Researcher: The target is an HD domain-containing protein from Sphingomonadales, with this sequence: MTLTDPPGAALLDEAILLAIDAHRGQADKAGAPYILHPLRLMLAQPDMERRIAAVLHDVVEDGGVEIAALRERFGDAIADAVSALSRREDEDYDAFISRCAADPIARDVKRADLADNLDLSRLPEPTERDHRRADKYRRALSLLDTARG

The starting antibody Fv, numbered sequentially along each chain, is: VH: EVQLQESGPSLVKPSQTLSLTCSVTGDSVTKRLYSWIRKFPGNKLEYMGYIDANGGTFYHPSLKSRISITRDTSKNQYYLQLNSVTTEDTATYYCASNNLIVWGAGTTVTVSS VL: DIVLTQSPATLSVTPGDSVSLSCRASQSIEMALHWYQQKSHESPRLLIKYVAFRLSGIPSRFSGSGSGTDFTLSINSVETEDFGMYFCQQSASLPYTFGGGTKLEIK

The two are predicted to dock like this:
Amino acid sequence: MTLTDPPGAALLDEAILLAIDAHRGQADKAGAPYILHPLRLMLAQPDMERRIAAVLHDVVEDGGVEIAALRERFGDAIADAVSALSRREDEDYDAFISRCAADPIARDVKRADLADNLDLSRLPEPTERDHRRADKYRRALSLLDTARG
Amino acid sequence: EVQLQESGPSLVKPSQTLSLTCSVTGDSVTKRLYSWIRKFPGNKLEYMGYIDANGGTFYHPSLKSRISITRDTSKNQYYLQLNSVTTEDTATYYCASNNLIVWGAGTTVTVSS
Amino acid sequence: DIVLTQSPATLSVTPGDSVSLSCRASQSIEMALHWYQQKSHESPRLLIKYVAFRLSGIPSRFSGSGSGTDFTLSINSVETEDFGMYFCQQSASLPYTFGGGTKLEIK
Repeated sequence: MTLTDPPGAALLDEAILLAIDAHRGQADKAGAPYILHPLRLMLAQPDMERRIAAVLHDVVEDGGVEIAALRERFGDAIADAVSALSRREDEDYDAFISRCAADPIARDVKRADLADNLDLSRLPEPTERDHRRADKYRRALSLLDTARG
Repeated sequence: EVQLQESGPSLVKPSQTLSLTCSVTGDSVTKRLYSWIRKFPGNKLEYMGYIDANGGTFYHPSLKSRISITRDTSKNQYYLQLNSVTTEDTATYYCASNNLIVWGAGTTVTVSS
Repeated sequence: DIVLTQSPATLSVTPGDSVSLSCRASQSIEMALHWYQQKSHESPRLLIKYVAFRLSGIPSRFSGSGSGTDFTLSINSVETEDFGMYFCQQSASLPYTFGGGTKLEIK
């Protein structure tokens, strides 16, 4: 009996298609297609597991896809990472960041997510609220790195 | 939680304009793509079109001369306008989220003299 | 427009039976096939997106398979609340289109 893993390229293709579907017609704060954000996160990752988790990081919150379905198709590591990246109802933000830090895939994806959100150059006229949000993200990056212990 | 609710007339005369409103709560009408779908007698579903986060629209080619989908961001609503209706436009009309996860309850519109 | 052909038009079954509903596309839609349930006097309920990805709250007895032009919705051990209409829908090409539906009814 031979155990055969699915090809990594085929699984990444499926993850990208699912993310495109979840984010179709959605825009970021600058009016650009939202799908560009998870694609940038994916391209920042060094291996296939992190790329798949990165491109899928918002599909539970934005696409309504069940974590169990992700687990069935992509396996435990990716499903656990996406679960950690999905903020729970009424969860304290610092607690959410600490939860991401506890999963090595989610930690790396969240770091890229925060770095991408900190890039204010894509906003034509950053507001005072945009700068306060950036401060929140800088604090989250610090917390994420501290929790790596 | 995202919720959608259709409102508008249940009866429209032939040649008039059908106007429907979808009220959106739990999400911004400017964040995502929102759609109109209708179900004819006999259970045939037709995707009518959408308005996306930036206000861009798509219309079913068979409807494009008669249909308009617009929005009011201050009310968090989007609208269907269908001109020059005939009895063939009798259907239940639904509004739905961009990936068709959340649907309104539907509103039945009869086009009759 | 991409035509989706569902078969059979009607399935009469007893609770506990396992069933498969077919959807065939007039051209390849790769994996862009979605399944809905609609009960009398209700709006459509999305069950499965992109062939196989069950939505939150959908029972695990629902599963999907296929690719290209041939797709299947399977219901393992049908329950009484499962009776109603089932539609497939494609998102590969605008306008999006729906199949004609399969009615699942009690024998």

Modeller: Every structure and every effect on binding here is computed, and nothing is measured.

Researcher: What happens with VH R32->K in CDR-H1, together with VL K49->H in the framework?

Modeller: The pair is predicted to be very harmful, so the starting design remains the running best. VH R32 forms a salt bridge with target D62, and VL K49 forms one with target D21. The mutant cannot be placed reliably on the target, so its contacts are unknown. Lysine has less reach than arginine and histidine is mostly uncharged, which could weaken either bridge, but neither mutation can be singled out.

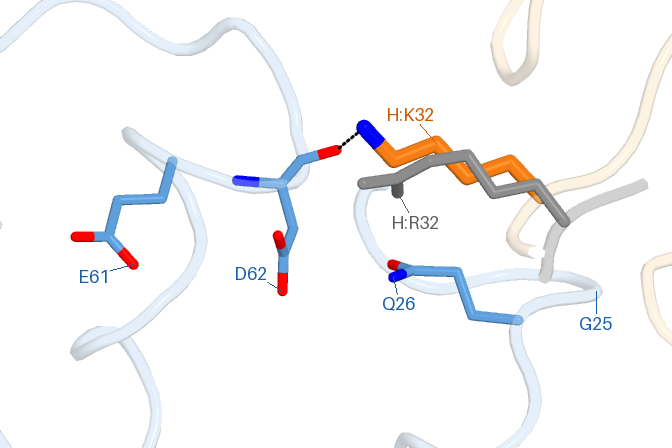
VH R32->K near target G25, Q26, E61 and D62, with the old side chain gray, the new one orange and target residues blue. Only one of the repeated predictions is pictured each time, with dashes for its possible hydrogen bonds; some don't hold up in repeat predictions, and the text doesn't count them.

Researcher: What about VL A52->F, in CDR-L2?

Modeller: It scores above the starting design and becomes the running best. The alanine makes no consistent contact, whereas the phenylalanine rests against target R73. An aromatic face suits arginine's flat, charged end and its hydrocarbon stem, so the ring probably uses surface that alanine cannot reach.

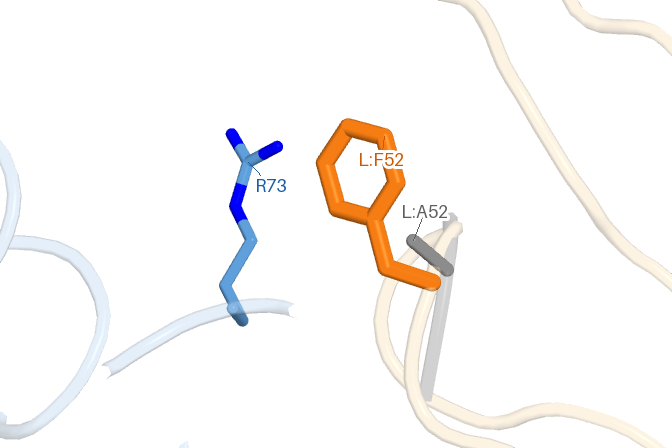
VL A52->F beside target R73.

Researcher: How does VH L33->Y, in CDR-H1, fare?

Modeller: It is predicted to destabilize the complex severely and is dropped. The leucine sits against R24 and G25 in a target loop, and with tyrosine no dependable binding geometry emerges. Glycine lets a partner come right up to the backbone, so there may be little room for a long, rigid ring.

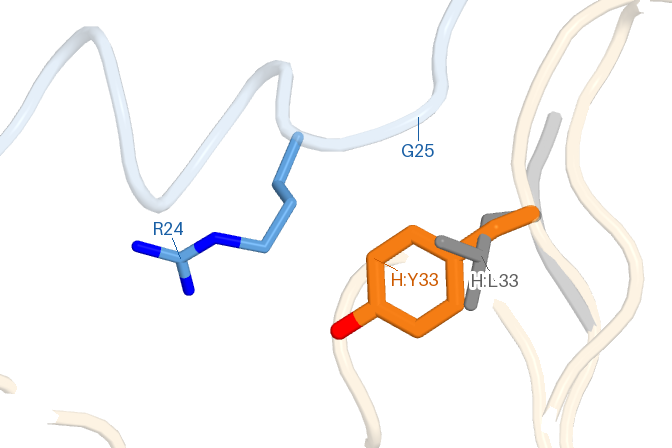
VH L33->Y with target R24 and G25.

Researcher: And VH D52->F, in CDR-H2?

Modeller: This mutant is a poorer predicted binder than the running best, which stands. The aspartate only grazes target G25. Phenylalanine makes fuller contact there, but nearby VH N54 loses its hydrogen bond to the backbone of target G31. The ring may nudge the loops out of register, at a cost the added contact does not repay.

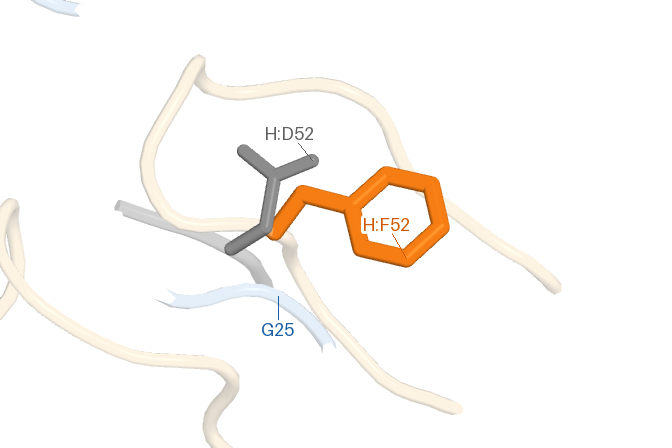
VH D52->F next to target G25.

Researcher: What does VH I101->H do in CDR-H3?

Modeller: It is predicted to be neutral, and isoleucine stays. Isoleucine lies against target G63, while histidine only brushes G63 and G64. Since the looser contact costs nothing evident, close hydrophobic packing here seems to contribute little.

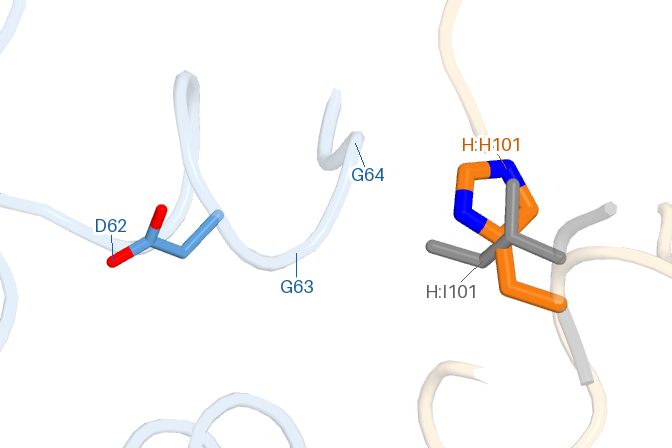
VH I101->H near target D62, G63 and G64.

Researcher: How about VL Y50->W, in CDR-L2?

Modeller: It scores level with the running best and is not kept. Tyrosine contacts L17 and D21 on a target helix, and tryptophan extends that to L18. The larger ring is accommodated, but covering more of this partly oily, partly acidic surface brings no clear gain.

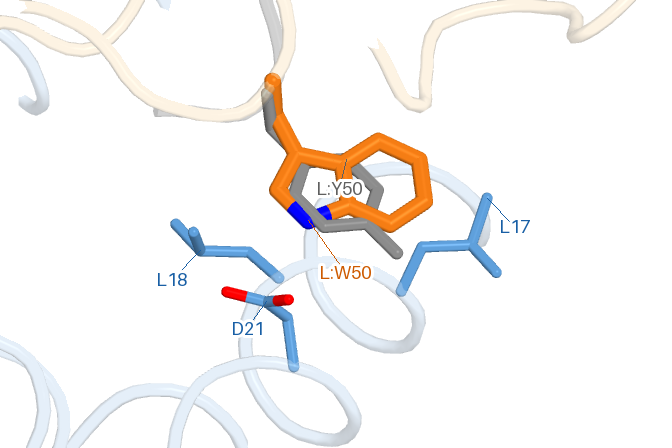
VL Y50->W with target L17, L18 and D21.

Researcher: Suppose VH K31->G in CDR-H1 is combined with VL F52->L.

Modeller: Together they are predicted to be deleterious, so neither carries forward. At VH 31, lysine and glycine alike only skim target Q26 and A27. At VL 52, leucine still meets target R73, but VL M31 loses its contact with target E14. Glycine may loosen CDR-H1, or leucine may cover the arginine less well than a ring, and this mutant cannot separate the two.

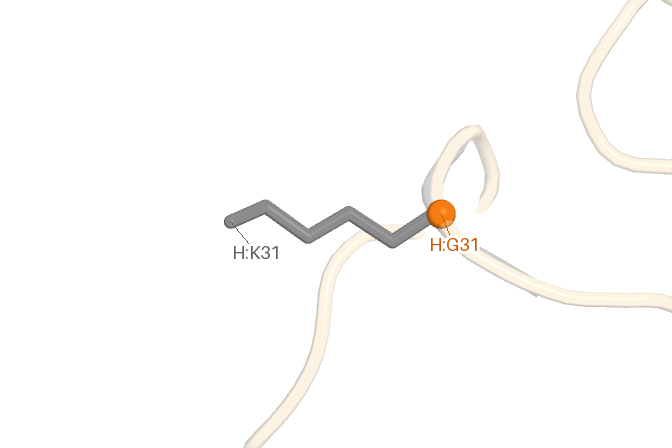
VH K31->G, with no target residue close enough to be drawn.

Researcher: What is the prediction for VL M31->R, in CDR-L1?

Modeller: The mutation is predicted to be helpful, giving a new running best. Methionine simply leans on target E14, while arginine forms a salt bridge with it. VH N99 also gains a hydrogen bond to the backbone of target R24. These gains apparently outweigh placing a positive charge near target R73.

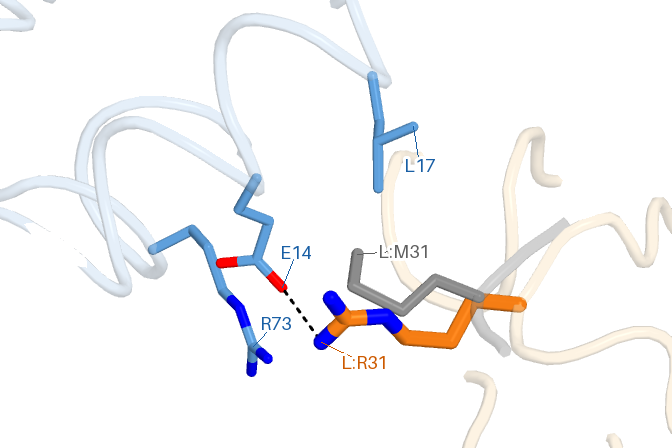
VL M31->R among target E14, L17 and R73.

Researcher: And VL F52->R on that background?

Modeller: It is predicted to be harmless but no improvement, so phenylalanine remains. The arginine still lies along target R73 despite their like charges, and the bond from VH N99 to the target R24 backbone disappears. Arginines can stack their flat ends, so this position may care more about a broad contact surface than about charge.

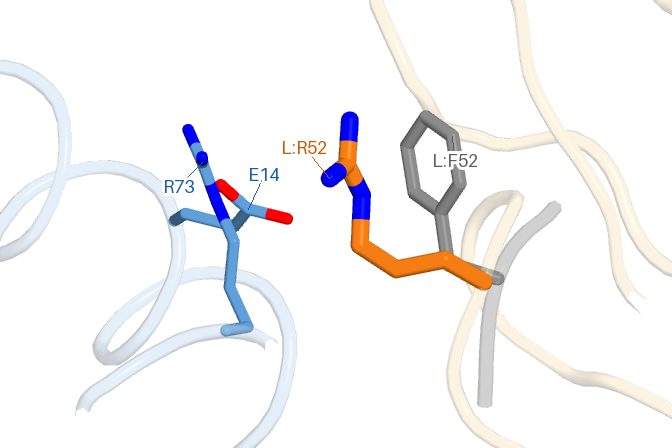
VL F52->R near target E14 and R73.

Researcher: What about its neighbor, VL F53->L?

Modeller: That mutant scores below the running best and is set aside. The phenylalanine nestles among target L18, V65, A69, L70, R73 and F74, a largely hydrophobic pocket. Leucine reaches only L18 and A69, which suggests that it underfills the space. VH N98 and N99 also lose their hydrogen bonds to the backbone of target D62 and R24, respectively.

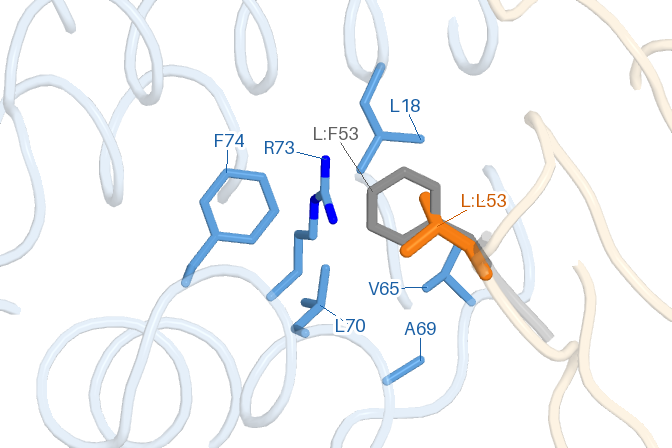
VL F53->L with target L18, V65, A69, L70, R73 and F74.

Researcher: How do VL Y50->N and VL S56->R, both in CDR-L2, do together?

Modeller: They are predicted to stabilize the complex, and both enter the running best. Asparagine contacts target L18 and D21, where tyrosine contacted L17 and D21. Serine 56 hydrogen-bonds to the backbone of target G64. Arginine keeps the backbone-to-backbone bond, lies against G64 and reaches the backbone of target V60 with a new hydrogen bond. A long donor plausibly suits those exposed carbonyls, and a small amide suits the aspartate, but the credit belongs to the pair.

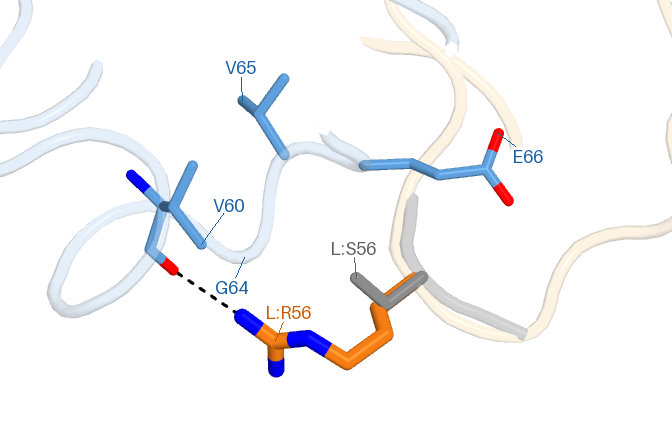
VL S56->R with target V60, G64, V65 and E66.

Researcher: What of VL N50->S with VL S91->N, in CDR-L3?

Modeller: The combination is predicted to be neutral, leaving the running best as it is. Serine 50 has only glancing contact with target L18 and D21, while position 91 hydrogen-bonds to D21 with either side chain. The backbone bond to target G25 passes from VH A53 to VH L33, A53 loses touch with target Q26, and VH N99 settles against target R24. These shifts may roughly cancel.

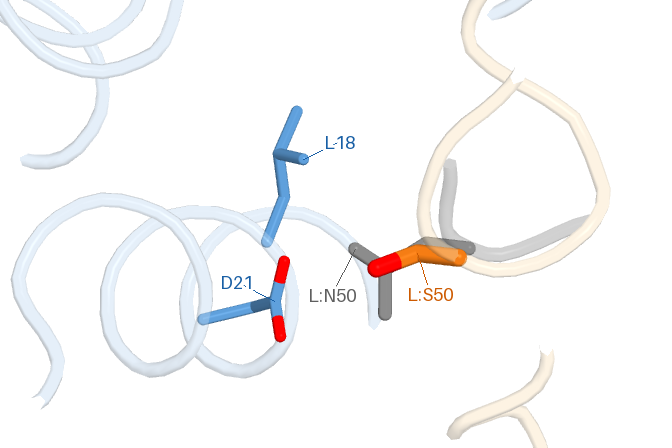
VL N50->S beside target L18 and D21.

Researcher: What happens with VL R31->I?

Modeller: This is a better predicted binder, and it takes over as the running best. The salt bridge with target E14 goes, but isoleucine keeps touching E14 and adds target L17, while VH N99 comes to rest against target R24. So the position does not need a charge. Arginine may improve on methionine through charge pairing, while isoleucine offers a compact hydrophobic fit, with no charge to repel target R73.

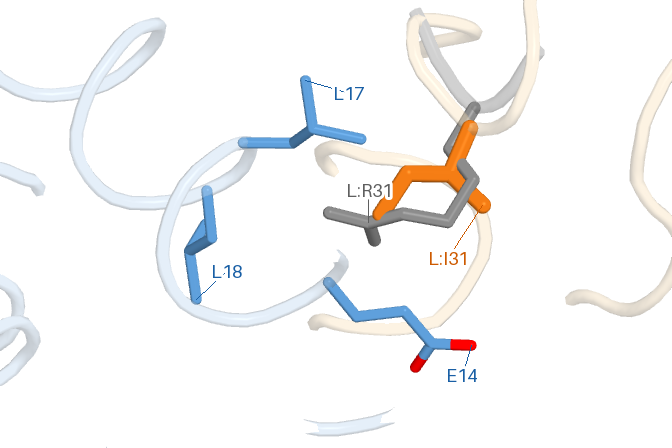
VL R31->I with target E14, L17 and L18.

Researcher: And VH L33->I together with VL F53->Y?

Modeller: The mutant scores far below the running best, and both mutations are discarded. Isoleucine touches target R24 as well as G25. Tyrosine keeps the pocket contacts, adds target V65 and E14, and hydrogen-bonds to E14. VL K49 gains a salt bridge with target D21 and VL F52 meets E14, while VL N50 loses its hydrogen bond to D21 and VH N99 its packing against R24. These contacts do not explain so large a drop. Branching near the backbone or a hydroxyl at the pocket could be costly, but neither is isolated.

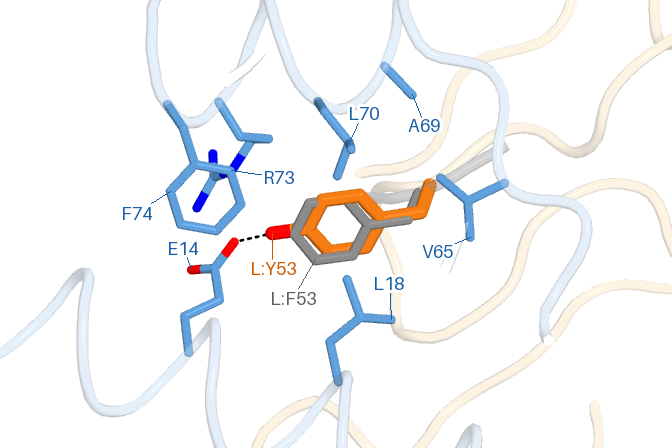
VL F53->Y with target E14, L18, V65, A69, L70, R73 and F74.

Researcher: What does VH A53->L do in CDR-H2?

Modeller: It is predicted to be strongly deleterious and is not adopted. Alanine fits against target Q26 and A27 and makes a backbone-to-backbone hydrogen bond with G25. Leucine retains only the A27 contact. VH N54, N98 and N99 lose their bonds to the backbone of target G31, D62 and R24, respectively, although VH L33 picks up G25 and N98 switches to R24. The extra bulk probably pushes this tightly fitted loop away.

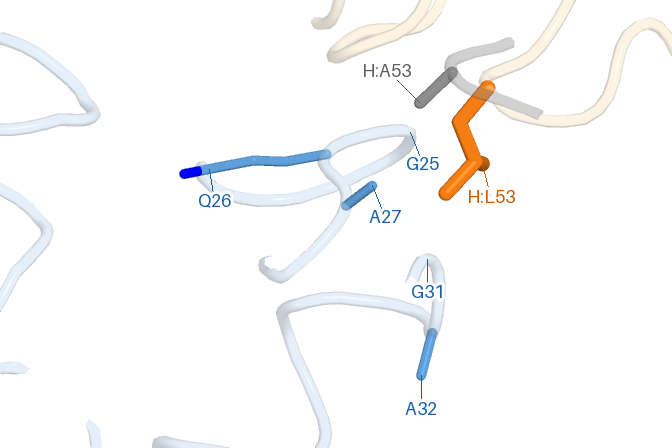
VH A53->L near target G25, Q26, A27, G31 and A32.

Researcher: Which design is best overall?

Modeller: The one carrying VL M31->I, Y50->N, A52->F and S56->R, with VH unchanged. It is a far better predicted binder than the starting design, and its interface is modelled with confidence. Its sequence is: VH: EVQLQESGPSLVKPSQTLSLTCSVTGDSVTKRLYSWIRKFPGNKLEYMGYIDANGGTFYHPSLKSRISITRDTSKNQYYLQLNSVTTEDTATYYCASNNLIVWGAGTTVTVSS VL: DIVLTQSPATLSVTPGDSVSLSCRASQSIEIALHWYQQKSHESPRLLIKNVFFRLRGIPSRFSGSGSGTDFTLSINSVETEDFGMYFCQQSASLPYTFGGGTKLEIK

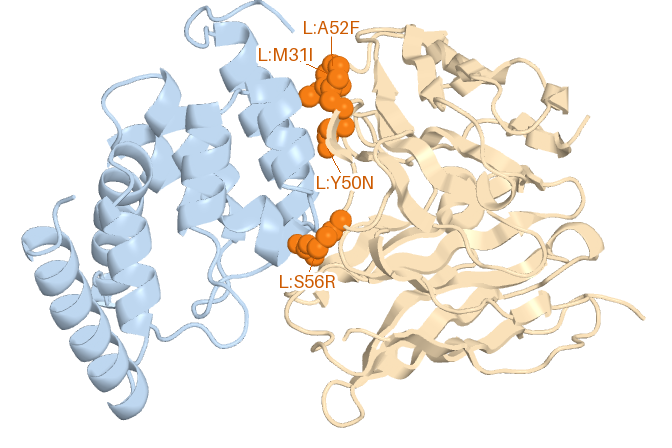
The final complex, with the target pale blue, the binder pale orange and the side chains that differ from the start as orange spheres.

Researcher: So what does this target want from a binder?

Modeller: On the target's helices, the predictions favor phenylalanine at VL 53 to fill the pocket around L18, L70 and F74, a broad side chain at VL 52 against R73, and isoleucine at VL 31 over E14 and L17. Target D21 takes hydrogen bonds from polar VL N50 and S91. Along the target stretch from V60 to E72, VL R56 bonds to backbone and VL R54 pairs with E66 and E72, though R54 is never varied and R56 arrives only with N50.

At the target loop from R24 to G31, the predictions favor a close fit with backbone hydrogen bonds, using VH L33, a small VH A53, and asparagines at VH 54 and 99. They argue against added bulk at VH 33, 52 or 53, against shrinking VL F53, and against replacing VH R32 and VL K49 together.